# Editing a nanobody against an FeS-binding protein

The target is an FeS-binding protein from Armatimonadota, or possibly one domain of it: MMEGLSEKGIRLDTIRVQLNYPVELVHEPVVYRLVERFGLIPNIRRAAFDQQSGGFIFLELSGEATALEQALAWLEEIGIIVDPIGLDGTQEWAV

The starting nanobody, numbered sequentially like the target: DVQLQASGGGSVQAGGSLRLSCVASQNIDDFIIMGWYRQVPGSQRERVALILVSWTKYAGSVEGRFTISRDNAKNSIYLQMNNLKPEDSAVYYCRAEGSNPYWGQGTQVTVSS

Co-folded model of the target and the binder:
């Protein structure tokens, strides 16, 4: 995880998460809403979607800690399964 | 370098409670995610609970019984473990998510029937 500061001196953090989509949400522009509502910077590392069974995104999200927290809470509220991928160093990005 | 000191383990009968503590050597505001993991000999270490600022996630087997908390003023996170079961017996480790992962030394929890 890299810590940084915004142009205004506010700390920016980066988390790595897997978002698991139920089939009902595969057409929702969730990544766009993370930018629009929370001002986060997403970096999609991998994604797969199946319109009959749902999907997932492996995502790096950067932003202020409170925005990250609010976004994770919102993702869970709408039904996304949020699984933070730790930096234990080995298998969180395996295909 | 970051040091994490886990403590509070011990022996307790089923149905009992324990509170684990993890104290960091530097300001825990530097770690966006912290958490607790556990391991029994011969098994992989499993995630028990995570916390950001106040957002939390629990393993299904402990949800409703365990509570993770964070006290930045004391550079600490905690795990309140209620209604303990023999299957909760393990070495518990705290972890901080920095540039690299940082692990505490473990604290043993033993729950007897």
């Amino acid at each position: 995880m890299m810590e940084g500061l915004s142009e205004k001196g506010i700390r920016l953090d980066t988390i790595r998460v897997q978002l698991n989509y139920p089939v009902e949400l595969v057409h929702e522009p969730v990544v766009y809403r993370l930018v629009e509502r929370f001002g986060l910077i997403p970096n999609i590392r991998r994604a797969a979607f199946d319109q009959q069974s749902g999907g997932f995104i492996f995502l790096e999200l950067s932003g202020e800690a409170t925005a990250l927290e609010q976004a994770l809470a919102w993702l869970e509220e709408i039904g996304i399964i949020v699984d933070p991928i730790g930096l234990d160093g080995t298998q969180e990005w395996a295909v | 370098d970051v040091q994490l000191q886990a403590s509070g383990g011990g022996s307790v009968q089923a149905g009992g409670s324990l509170r684990l503590s993890c104290v960091a050597s530097q300001n825990i505001d530097d770690f966006i995610i912290m958490g607790w993991y556990r391991q029994v000999p011969g098994s992989q270490r499993e995630r028990v609970a995570l916390i950001l600022v106040s957002w939390t996630k629990y393993a299904g087997s402990v949800e409703g019984r365990f509570t993770i908390s964070r006290d930045n003023a004391k550079n600490s996170i905690y795990l309140q473990m209620n209604n303990l079961k023999p299957e909760d017996s393990a070495v518990y480790y705290c972890r901080a998510e920095g540039s690299n992962p940082y692990w505490g030394q473990g604290t043993q929890v033993t729950v007897s029937s």

All structures and binding effects here are predictions from computer models, not measurements.

## Variant 1

Q: The binder's D30, in CDR1, forms a salt bridge with target R11, and its L50, in CDR2, rests against target P84. What follows from D to P at position 30 and L to F at position 50?

A: Predicted affinity falls sharply, and the model cannot place the binder reliably. Proline removes a charge and constrains the loop, while phenylalanine adds bulk; either could be responsible.

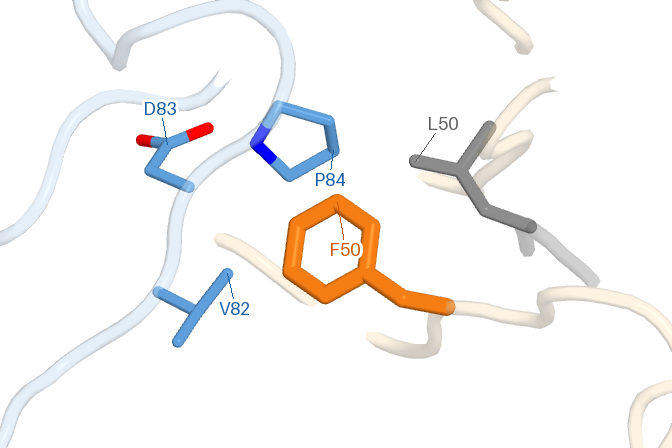
L to F at position 50 near target V82, D83 and P84, with the old side chain gray, the new one orange and target residues blue. Throughout, dashed lines are the polar contacts of just the one model drawn; the description keeps to bonds found in a majority of the models.

## Variant 2

Q: The binder's D29, in CDR1, has a backbone hydrogen bond with target R11. What does D to W at position 29 do?

A: It is expected to hurt. W29 finds no lasting partner, although binder E97 gains a salt bridge with target R16. A large aromatic ring may be awkward here with nothing to bury it.

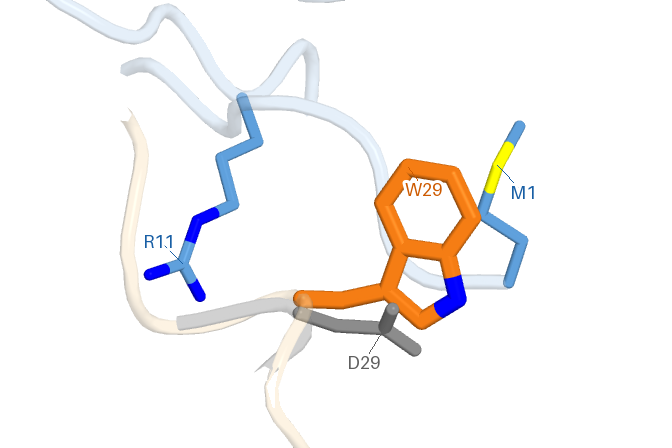
D to W at position 29, with target M1 and R11.

## Variant 3

Q: In CDR2, binder K57 lies against target V82 and hydrogen-bonds to its backbone. How does K to E at position 57 fare?

A: The edit is predicted to diminish binding greatly. E57 only grazes target V82 and P84, and binder V53 stops packing on target A65 and E69. Glutamate cannot donate lysine's hydrogen bond, and nearby target E76 and D83 may repel it.

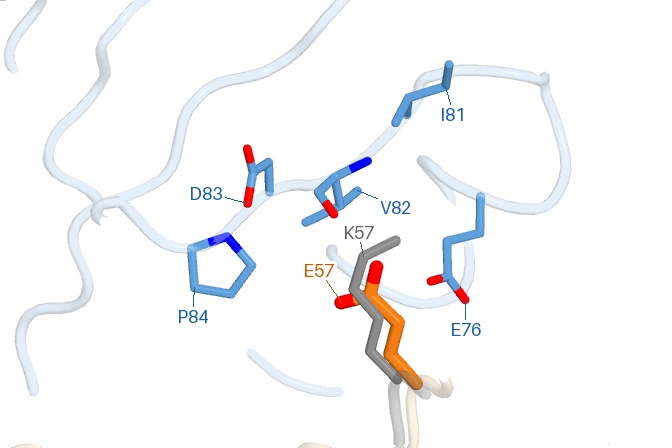
K to E at position 57, with target E76, I81, V82, D83 and P84.

## Variant 4

Q: Binder W55, in CDR2, contacts target E69, L72, E76, V82 and P84, hydrogen-bonding to both glutamates. Binder R95, in CDR3, lies against target L87 and bonds to its backbone. What about W to K at position 55 with R to N at position 95?

A: By the model, this variant is far less likely to bind, and no dependable pose emerges. Losing tryptophan's broad surface is a plausible cause, though the edits are not separated.

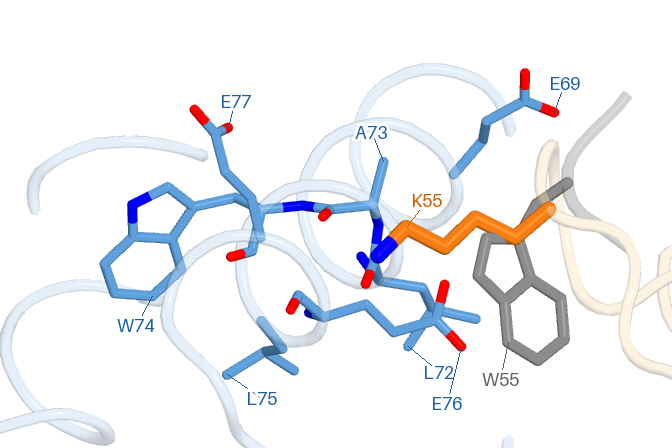
W to K at position 55, with the variant laid onto the earlier pose near target E69, L72, A73 and E76.

## Variant 5

Q: Binder L50 sits on target P84, while binder S99, in CDR3, brushes target M1. What comes of L to Y at position 50 and S to L at position 99?

A: Predicted affinity drops steeply. Y50 keeps P84 and hydrogen-bonds to target E76, and L99 reaches target T14. But the binder shifts, and its W55 loses the E76 hydrogen bond and V82 packing. The new contacts may come at the expense of better ones.

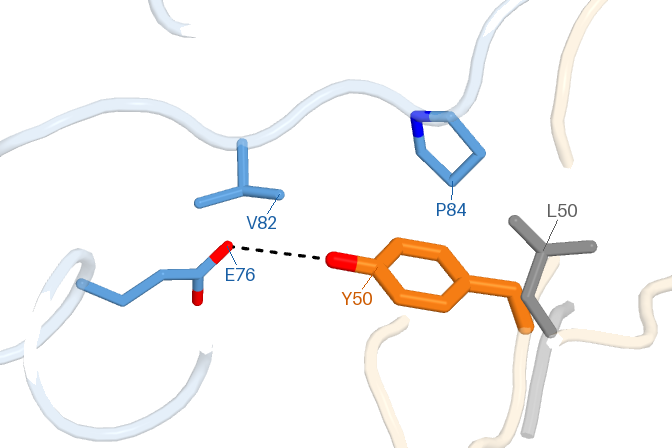
L to Y at position 50, with target E76, V82 and P84.

## Variant 6

Q: In the binder's CDR3, G98 has no consistent partner and S99 skims target M1. How do G to P at position 98 and S to R at position 99 fare?

A: Together they are expected to hurt. P98 settles against target L87, which R99 hardly reaches. The pose moves, and binder I32 leaves target D13, I15 and A65. A stiffer CDR3 may be pulling CDR1 out of place.

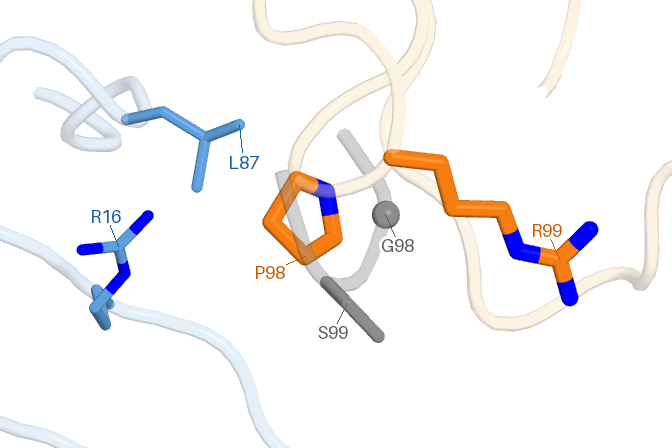
G to P at position 98 and S to R at position 99 near target R16 and L87, with the old binder laid onto the new pose.

## Variant 7

Q: Binder G98 makes no regular contact with the target. What does G to N at position 98 do alone?

A: Predicted binding is essentially unchanged. N98 also lacks a partner, so the loop seems to tolerate a small polar side chain without profiting from it.

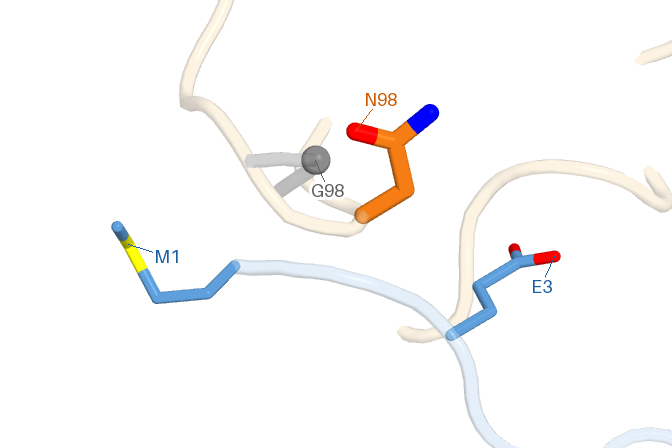
G to N at position 98, with target M1 and E3.

## Variant 8

Q: Binder D29 bonds through the backbone with target R11. What happens with D to N at position 29?

A: Predicted affinity holds about level, although N29 has no persistent contact. That bond and the negative charge both appear dispensable, suggesting that tryptophan's bulk was the trouble in variant 2.

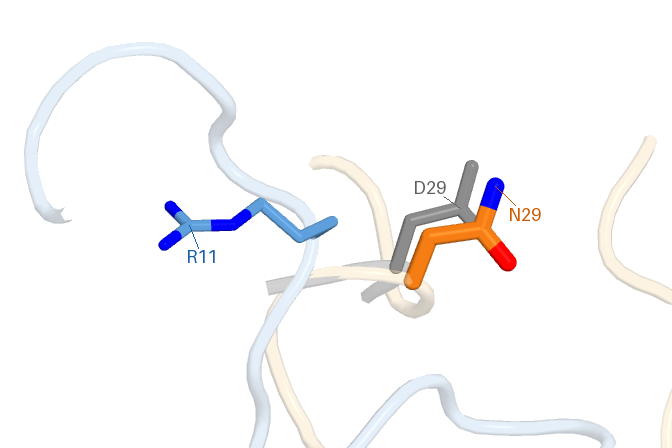
D to N at position 29, with target R11.

## Variant 9

Q: Binder I33, in CDR1, touches target I15. Binder V53, in CDR2, lies against target A65 and E69, with a backbone hydrogen bond to the latter. What follows from I to M at position 33 and V to N at position 53?

A: The pair is predicted to boost binding, and both edits carry forward in the best design so far. M33 packs against target P84, and N53 hydrogen-bonds to E69, while binder W55 loses its backbone bond to E69. Flexible methionine may fit the proline well, and an amide suits a carboxylate, but the credit cannot be divided here.

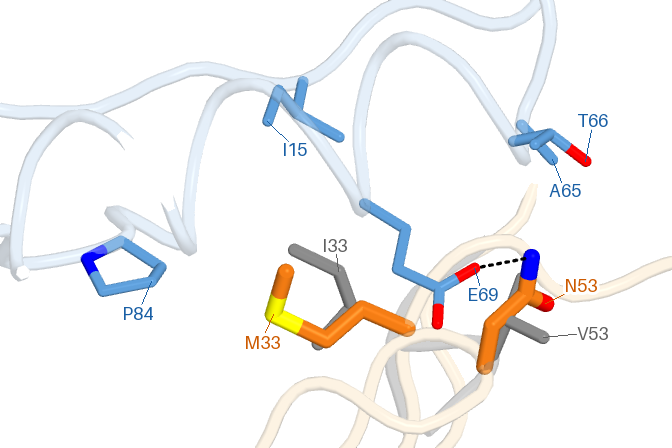
V to N at position 53 and I to M at position 33, with target I15, A65, T66, E69 and P84.

## Variant 10

Q: Binder L50 rests on target P84, and its CDR2 neighbor T56 has no stable contact. What about L to T at position 50 and T to N at position 56?

A: Predicted affinity falls a long way. T50 still touches P84, N56 stays unengaged, and contacts appear elsewhere, including binder M33 on target I15. The contacts do not explain the loss.

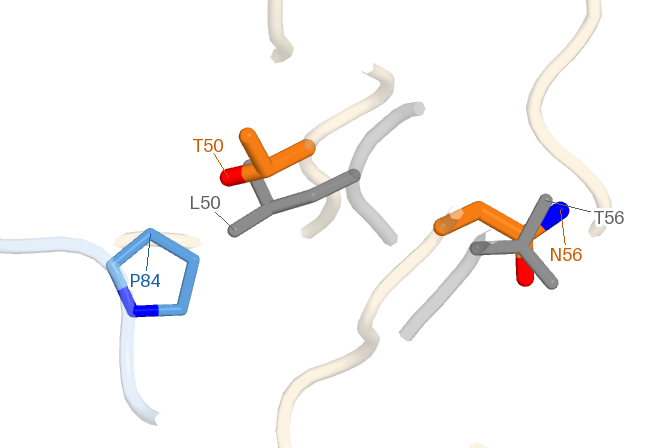
L to T at position 50 and T to N at position 56, with target P84.

## Variant 11

Q: In the best design so far, binder R95 forms a salt bridge with target D88. What does R to F at position 95 do?

A: Predicted affinity rises, and F95 joins M33 and N53 in the best design so far. F95 itself has no sustained target contact. Instead, the binder's framework engages the target's tail: Y37 packs on target Q91, R47 bonds to that residue's backbone, and E46 meets target A94. The benefit is probably indirect, perhaps because removing arginine lets the tail settle differently.

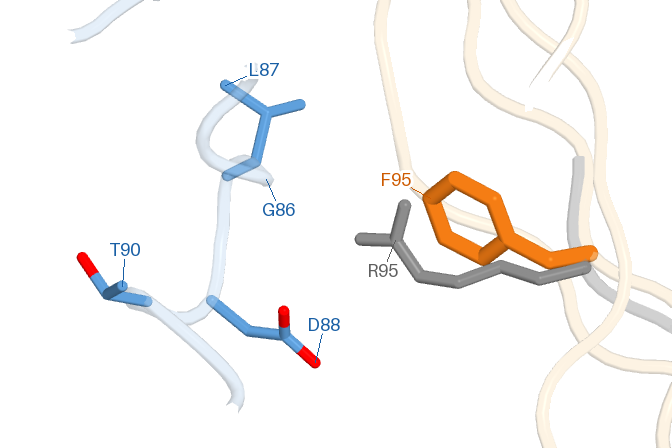
R to F at position 95, with target G86, L87, D88 and T90.

## Variant 12

Q: Binder N53 and S54, in CDR2, both hydrogen-bond to target E69. How do N to V at position 53 and S to K at position 54 fare?

A: This variant is less likely to bind, by the model. V53 packs against target A65 and E69, and K54 keeps only a backbone bond to E69. Binder W55 regains its own, but that may not make up for the lost side-chain hydrogen bonds.

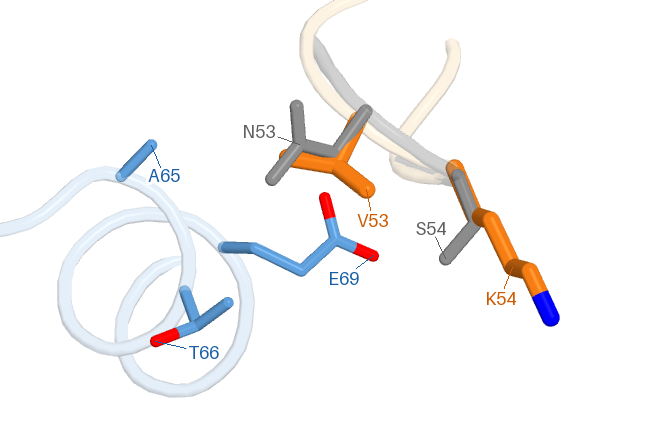
N to V at position 53 and S to K at position 54, with target A65, T66 and E69.

## Variant 13

Q: Binder L50 now contacts target P84 and W93, and binder N53 bonds to target E69. What comes of L to W at position 50 and N to M at position 53?

A: They are expected to hurt badly. W50 retains only P84, and M53 trades E69 for target A65. The binder moves, losing framework packing on target Q91 and A94 and the salt bridge from its R47 to target D83. Crowding at position 50 and lost polarity at 53 could both contribute.

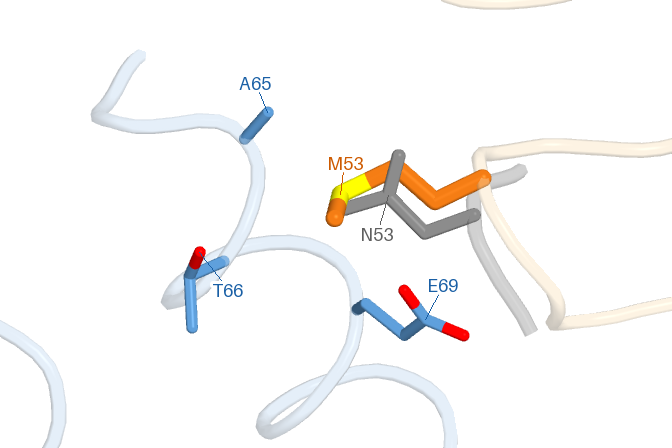
N to M at position 53, with target A65, T66 and E69.

## Variant 14

Q: Binder Y58, in CDR2, grazes target W93, and binder G98 grazes target L87. What follows from Y to S at position 58 and G to R at position 98?

A: Predicted binding is greatly diminished. S58 makes no lasting contact. R98 forms a salt bridge with target D13 but presses against the like-charged target R11. The pose shifts and framework packing on target Q91 and A94 disappears, so the new bridge may cost more than it brings.

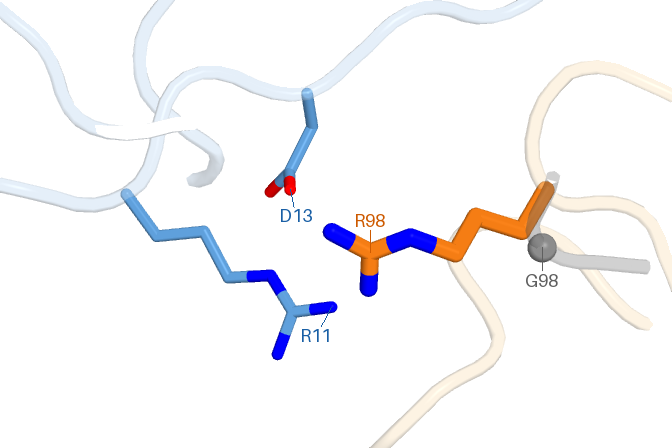
G to R at position 98, with target R11 and D13.

## Variant 15

Q: Binder L52, in CDR2, nestles against target I15 and E69. What does L to I at position 52 do?

A: Predicted affinity stays about the same. I52 touches target I15, L72 and P84, while binder S54 loses its backbone bond to E69. This largely hydrophobic patch seems to accept either isomer.

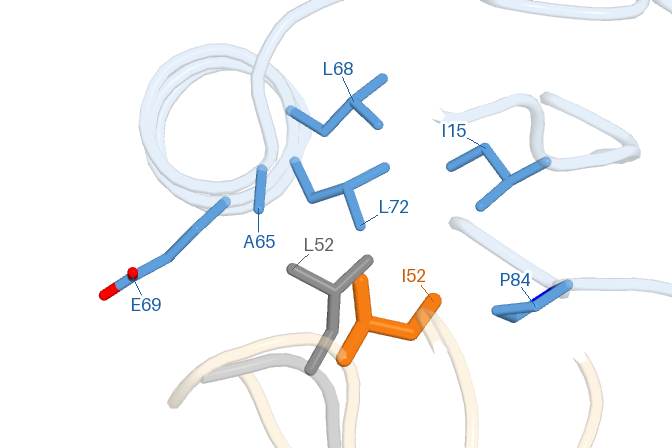
L to I at position 52, with target I15, A65, L68, E69, L72 and P84.

## Variant 16

Q: Binder D29 has its backbone bond with target R11, and binder I32, in CDR1, fits against target D13, I15, A65 and L68. What about D to L at position 29 and I to L at position 32?

A: Predicted affinity falls. L29 scarcely reaches R11, and L32 keeps the same partners, but binder L52 loses target I15. An exposed leucine at 29 or a subtly different fit at 32 could explain it.

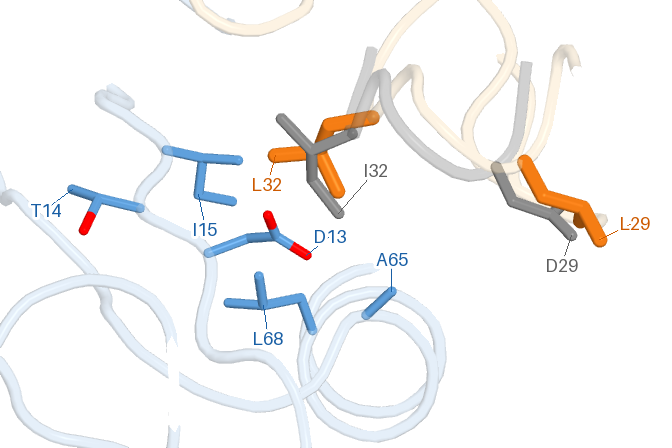
I to L at position 32 and D to L at position 29, with target D13, T14, I15, A65 and L68.

## Variant 17

Q: Binder S54 hydrogen-bonds to target E69 through both backbone and side chain. What does S to K at position 54 do alone?

A: The model sees little change in binding. K54 lies against E69 without those bonds, so they appear expendable. This points to the loss of binder N53 as the likelier problem in variant 12.

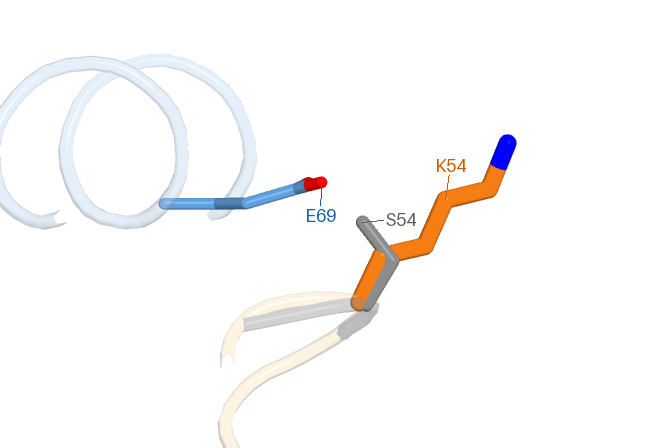
S to K at position 54, with target E69.

## Variant 18

Q: Binder L52 contacts target I15 and E69, and binder S99 lightly touches target L87. How do L to D at position 52 and S to W at position 99 fare?

A: Binding becomes far less likely by the model, which finds no trustworthy pose. Aspartate would put a negative charge in a hydrophobic patch beside E69, although tryptophan's bulk may also matter.

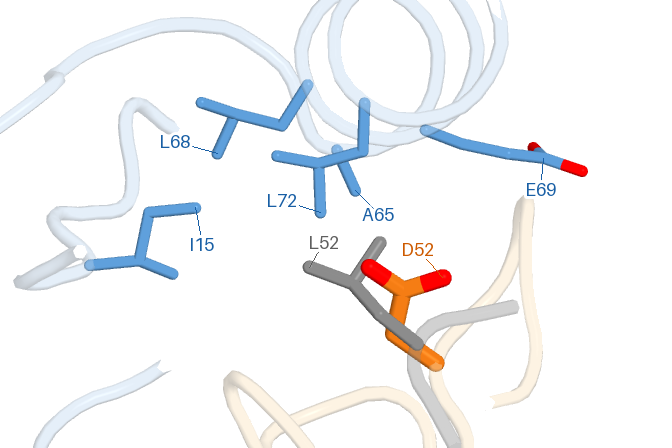
L to D at position 52, with the variant laid onto the earlier pose near target I15, A65, L68, E69 and L72.

## What this target wants from a binder

The best design overall is variant 11: DVQLQASGGGSVQAGGSLRLSCVASQNIDDFIMMGWYRQVPGSQRERVALILNSWTKYAGSVEGRFTISRDNAKNSIYLQMNNLKPEDSAVYYCFAEGSNPYWGQGTQVTVSS

It carries I to M at position 33, V to N at position 53 and R to F at position 95. Its predicted binding is far better than the start's, and its interface is modelled with confidence.

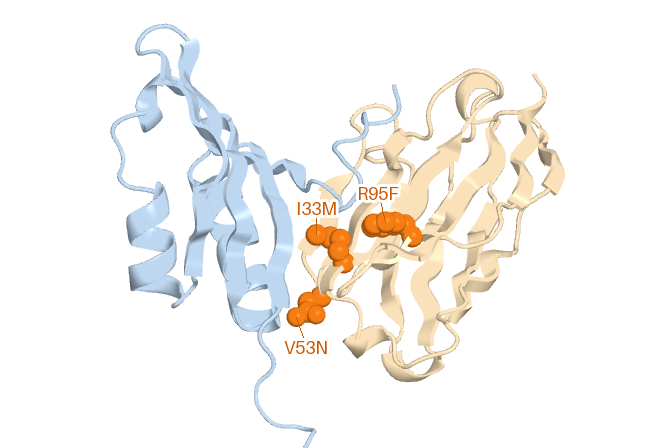
The whole final complex, with the target pale blue, the binder pale orange and side chains that differ from the start as orange spheres.

The predictions favor a hydrophobic center, with binder I32, M33, L50, leucine or isoleucine at 52, and W55 covering target I15, L68, L72, V82 and P84. Around it, they favor a hydrogen-bond donor at binder position 53 for target E69, and lysine at 57 for the backbone of target V82. The best design also keeps salt bridges from binder D30, R47 and E97 to target R11, D83 and R16, respectively. Phenylalanine is preferred to arginine at binder position 95, apparently helping the framework engage the target's tail.

Binder positions 29, 54 and 98 tolerate some polar replacements. The predictions argue against tryptophan at 29 and glutamate at 57. Less certainly, because these edits came in pairs, they discourage replacing L50 or W55, putting an acid at 52, and adding bulk at 98 or 99. Every variant that shifts the pose is predicted to bind worse, whatever contacts it gains.